The site on this target, a translation elongation factor EFTu-like domain-containing protein, poses a mixed chemical problem. Hydrophobic side chains lie across its strands among glutamate and lysines, beside a strand edge with free backbone groups. A binder must cover the greasy surface while leaving the polar groups hydrogen bonded or in water.

Target sequence: MDIRLYSVIYNAIEEIKSALEGMLEPTIEEKIISNIEIREVFKITKVGTVAGCMVLDGKITRNTKIRVIRDGVVGYSGTLSSLKRFKEDVKEVASGYECGLSIENYNDIKVGDIIEGYEEVEVKATLA

The starting design is a 63-residue minibinder: QSLEAYRGPFEMVAAMNGEERFIELALAGEIDWEVSGDPEENREGNRLMVEFARELRRARAAQ

Backbone model:
């Protein structure tokens, strides 16, 4: 096998692959931005569930997408319906601070659950 | 004196729901607080939450 001919063919294949990848829709991947521990749970009849939490790493905002993790298993993905630091509504809570929160349309939380905050980022589509 | 250990969380949930609403719900038995995996500790915590709600109601009435 001529090594130079192999290189020309390989380059042509890569160029075609790149062109095809440019025609694909981008892949959406998740970037983890925070971890929060549920420390207490208040279940309120006809209102919903409120969690007292500690932000362990990163930061969380009202618009942060979240997943609830129990024993290493993701049980839910969604958004927050409220976020408070002490007595006031806030936009953001950073690591090392306690907060109160509630999760939109999800009430099956327990002490020790981890709330993982993430964001979605576009990654160029590739052909495996 | 167990109430003092839990006062922080109770104040937070009262603030999140409004104090008057919190008192109404807590005294009606409509709030179930979970603080650990031990059912007996959780029952004690719920009794203390009701005690806190009564204290808060008394304080508001004195204003």
């Amino acid at each position: 096998m001529d090594i130079r001919l192999y290189s020309v063919i390989y380059n042509a294949i890569e160029e075609i692959k790149s062109a095809l990848e440019g025609m694909l829709e981008p892949t959406i991947e998740e970037k983890i931005i925070s971890n929060i521990e549920i420390r207490e749970v208040f279940k309120i009849t006809k209102v919903g569930t409120v969690a007292g939490c500690m932000v362990l790493d990163g930061k969380i905002t009202r618009n942060t997408k979240i997943r609830v993790i129990r024993d290493g298993v993701v049980g839910y993905s969604g958004t927050l319906s409220s976020l408070k630091r002490f007595k006031e509504d806030v936009k953001e809570v950073a690591s090392g601070y306690e907060c109160g929160l509630s999760i939109e349309n999800y009430n099956d939380i327990k002490v020790g659950d981890i709330i993982e905050g993430y964001e979605e980022v576009e990654v160029k589509a590739t052909l495996a | 004196q167990s109430l003092e250990a839990y006062r922080g969380p109770f104040e937070m949930v009262a603030a999140m729901n409004g104090e008057e609403r919190f008192i109404e719900l807590a005294l009606a038995g409509e709030i179930d607080w979970e603080v650990s995996g031990d059912p007996e500790e959780n029952r004690e915590g719920n009794r203390l939450m009701v005690e806190f709600a009564r204290e808060l109601r008394r304080a508001r009435a004195a204003q």

Every structure, gain, loss and unchanged result here is a computational estimate rather than a measurement. Residues belong to the binder unless marked as the target's. At the start, helix 1 lies across the target's sheet, and the binder's strand pairs with target V41 and K43.

The first design combines M12F and E55R, and computed binding stays about level. M12, in helix 1, rests against target F42, G52 and G100, whereas F12 only grazes target F86 and C99. Position 55, in helix 3, makes no lasting contact either way. Neither replacement is kept, and the start remains the baseline.

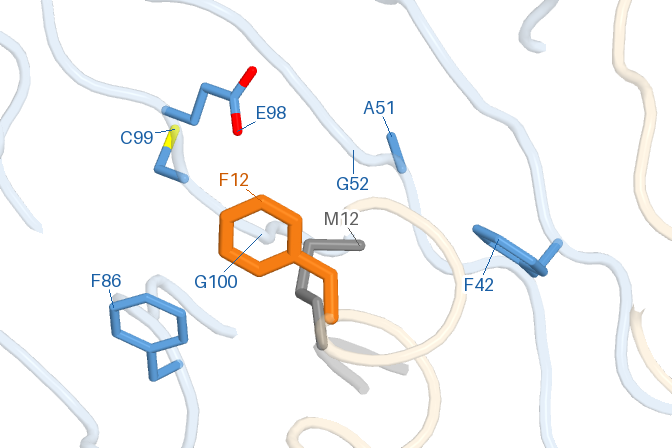
M12F near target F42, F86 and C99, with the old side chain gray, the new one orange and target residues blue. Throughout, dashed lines are the polar contacts of just the one model drawn; a bond that most other predictions lack is treated as absent in the text.

P9S with A15S, both in helix 1, is predicted to improve binding. P9 merely leans on target E40, but S9 hydrogen bonds to it, as W33 now does. Where A15 hardly reached the target, S15 bonds to target K84 and the backbone of target F86, and lies against target K87. Small hydroxyls seem to suit these polar margins, though either replacement could be responsible. This becomes the baseline.

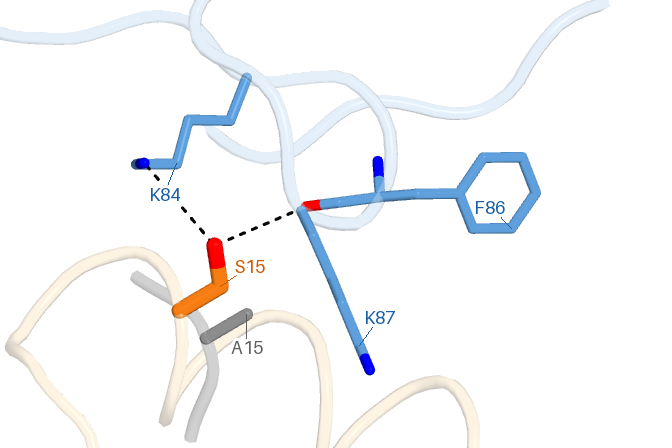
A15S beside target K84, F86 and K87.

With V13E and I31M, computed binding falls sharply. In the baseline, V13 in helix 1 and I31 in the strand both cover target F42, and I31 also meets target I44. No reliable complex emerges, so the cost of putting a carboxylate against that ring is only an inference.

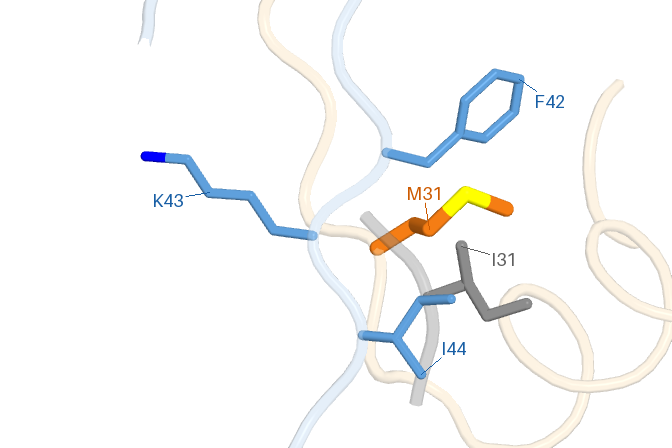
I31M overlaid on the baseline pose, with target F42, K43 and I44.

Pairing F10D with D32T is predicted to be very harmful. F10, in helix 1, ordinarily touches target F42, while D32 pairs through its backbone with target K43. The variant cannot be placed with confidence. Exchanging an aromatic ring for a charge is the likelier cause, since threonine can still make backbone bonds.

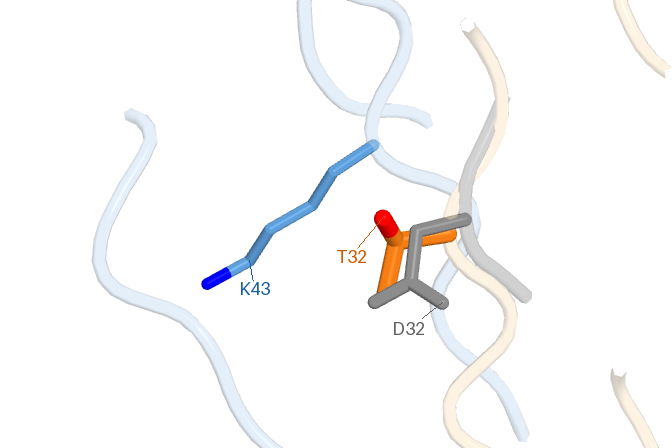
D32T next to target K43.

E30D and E34H together send computed binding up. In the loop before the strand, D30 retains the backbone hydrogen bonds to target T45 but loses the side-chain one. H34 pairs with target V41 just as E34 did, and S15 gains a bond to the backbone of target K87. These contacts do not clearly explain the improvement. Both replacements enter the baseline.

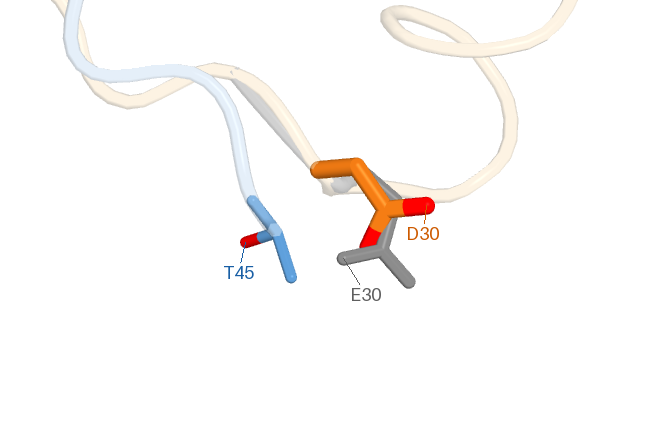
E30D beside target T45.

The design carrying I31P and M49Q is predicted to impair binding severely, and yields no dependable bound structure. I31 and M49, the latter from helix 3, normally help enclose target F42. Proline may distort the strand, and glutamine brings an amide into hydrophobic surroundings; either could account for the loss.

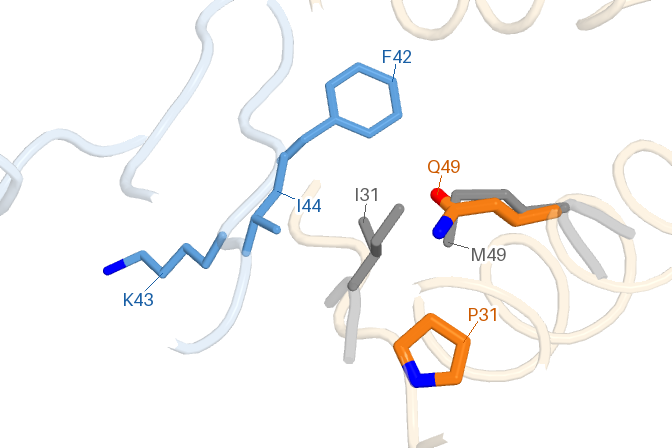
I31P and M49Q superimposed on the baseline pose, near target F42, K43 and I44.

Computed binding also drops steeply with F10T and D30Y. The baseline uses these positions to contact target F42 and T45, respectively, and the variant's placement is uncertain. Threonine probably covers less of the target's ring, but its effect cannot be separated from the loop replacement.

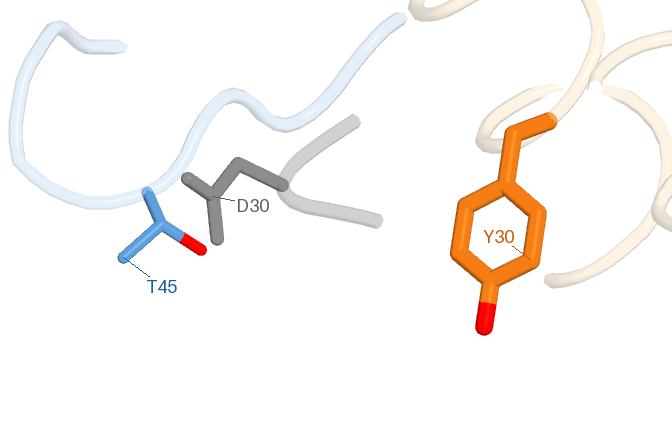
D30Y laid onto the baseline pose beside target T45.

S15L, combined with the reversion D30E, is predicted to be harmful. L15 rests against target K84 and K87 but lacks the hydrogen bonds S15 made there. E30 regains its side-chain bond to target T45. The lysine-rich margin may prefer a polar partner, although the reversion could contribute too.

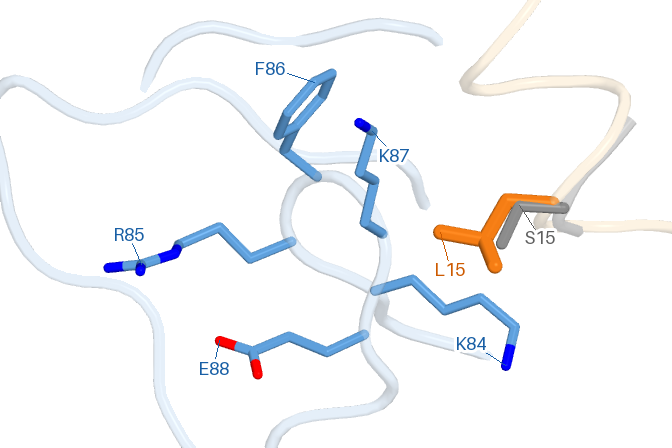
S15L alongside target K84 through E88.

Introducing E11W and I31M lowers computed binding greatly. In helix 1, W11 settles against target K87, which E11 only skimmed, and M31 keeps isoleucine's contacts with target F42 and I44. The contacts offer little explanation. Both designs containing M31 fare badly, perhaps because branched isoleucine better supports the strand, but neither isolates it.

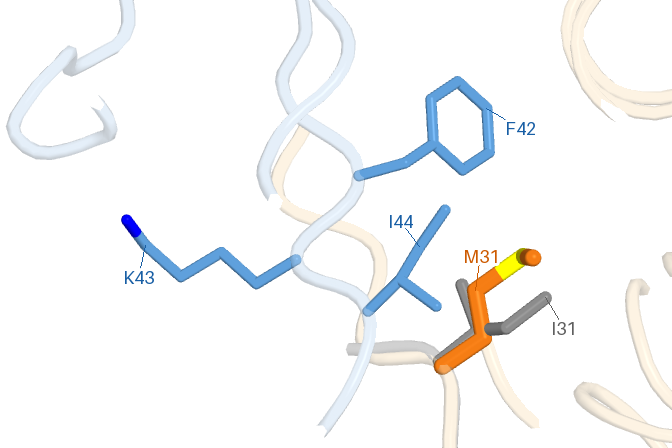
I31M against target F42, K43 and I44.

V13L alone is predicted to impair binding. Leucine keeps valine's contact with target F42 and adds target V50, but neighboring M12 loses both, and S15 loses its bond to target K87. The extra bulk may shift how helix 1 sits.

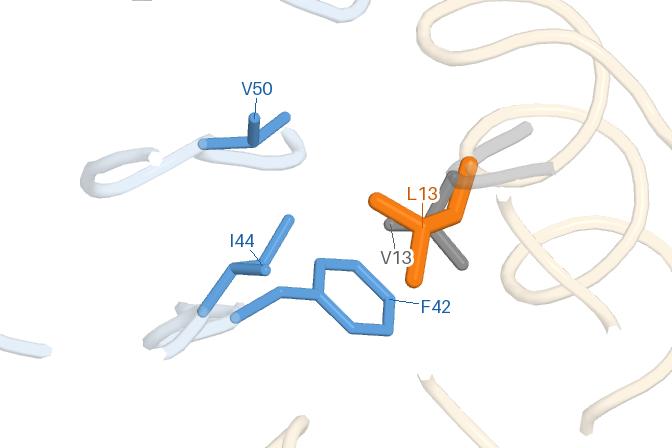
V13L among target F42, I44 and V50.

N17W, farther along helix 1, is predicted to be strongly harmful. Asparagine just brushes target I44, V47 and V50, while tryptophan presses against them. Covering hydrophobic residues usually helps, so the result suggests too little room for an indole.

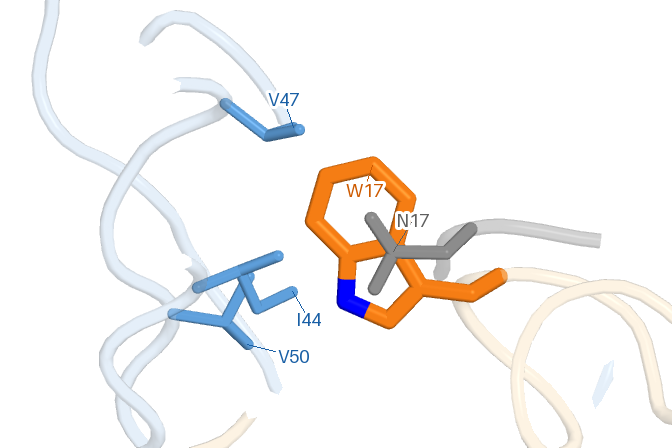
N17W facing target I44, V47 and V50.

With N17Y, computed binding goes down, though less steeply. Tyrosine engages the same patch, while M16 loses contact with target L101 and S15 its bond to target K87. Crowding would fit both results, with the larger ring costing more.

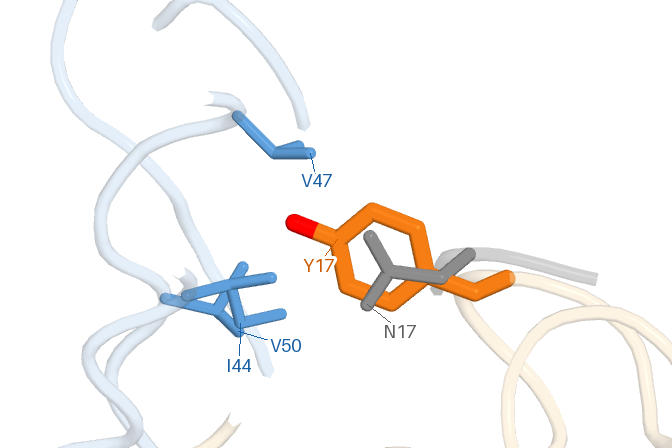
N17Y facing target I44, V47 and V50.

L25E plus I31L brings a large fall in computed binding. L25, in helix 2, covers target I44, which E25 scarcely reaches. L31 still meets target I44 but leaves target F42, as do F10 and M12. A charge beside the hydrophobic patch and a differently branched strand residue plausibly disturb the whole cluster.

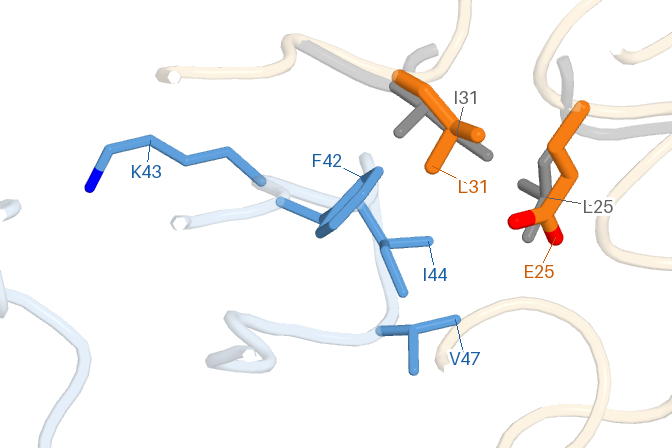
I31L and L25E near target F42, I44 and V47.

D30F by itself is predicted to impair binding severely. Aspartate holds the loop against target T45, whereas phenylalanine gives no trustworthy complex. Because the baseline's hydrogen bonds here come from the backbone, the side chain may matter through loop shape or solvation.

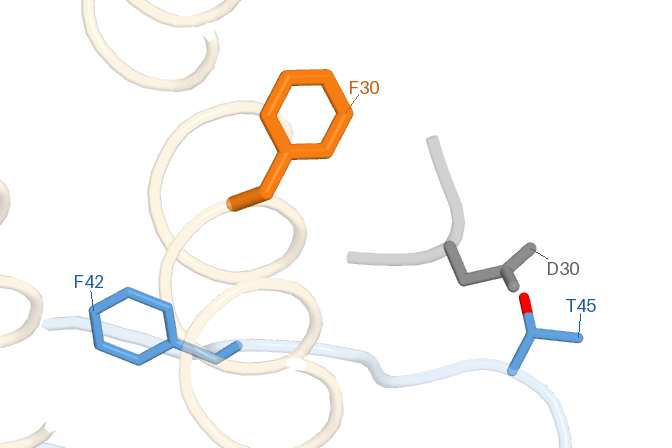
D30F overlaid on the baseline pose, with target F42 and T45.

The strand replacement W33F is predicted to be helpful. Phenylalanine stays against target E40 and F42, giving up the indole's hydrogen bond to the glutamate. S9 now reaches target F42, so the smaller ring may permit a better fit. M12 loses target F42 and V50, and S15 its bond to target K87, which cautions against blaming those losses alone in earlier designs. F33 joins the baseline.

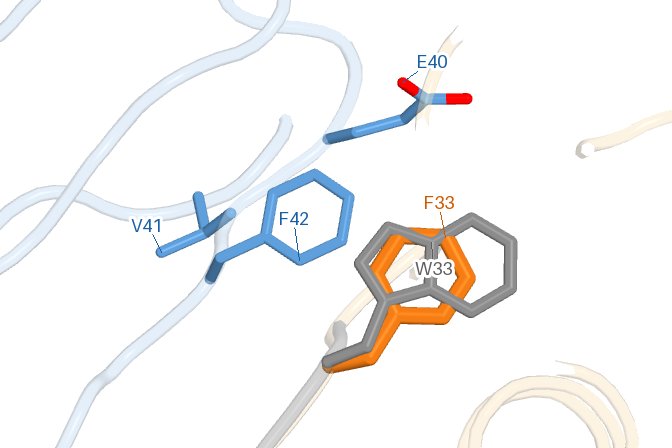
W33F beside target E40, V41 and F42.

On this baseline, D30L drives computed binding far down. There is no credible bound arrangement in which to check the contacts with target T45. Leucine thus behaves like the aromatic replacements, suggesting that this loop needs a polar, perhaps acidic, side chain.

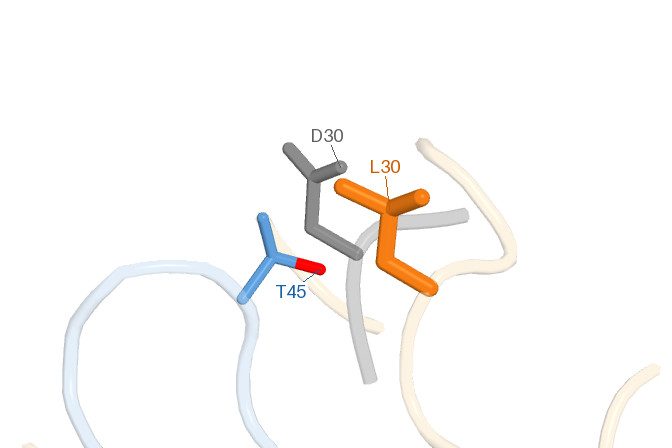
D30L superimposed on the baseline pose next to target T45.

The best design overall carries P9S, A15S, E30D, W33F and E34H. Its predicted binding is far better than the start's, and its interface is modelled with confidence.

Its sequence is: QSLEAYRGSFEMVASMNGEERFIELALAGDIDFHVSGDPEENREGNRLMVEFARELRRARAAQ

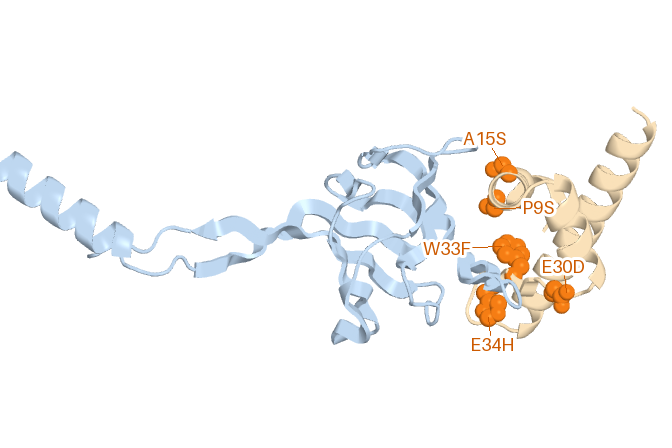
The final complex, with the target pale blue, the binder pale orange and side chains that differ from the start as orange spheres.

The predictions favor a binder that surrounds target F42 with hydrophobic side chains, here F10, V13, I31, F33 and M49, with L25 and I31 covering target I44 and M16 on target V50. Alongside, the backbones of positions 30, 32 and 34 pair with target T45, K43 and V41. Fit appears to count for more than bulk: valine is preferred to leucine at 13, phenylalanine to tryptophan at 33, and asparagine to large rings at 17.

At the margins, they favor serines at 9 and 15, facing target E40 and K87, and aspartate at 30 with histidine at 34, although these gains came in pairs. The clearest things to avoid are hydrophobic residues at 30 and extra bulk at 13 or 17. Paired replacements also argue against charged or polar groups within the hydrophobic cluster, and against exchanging I31.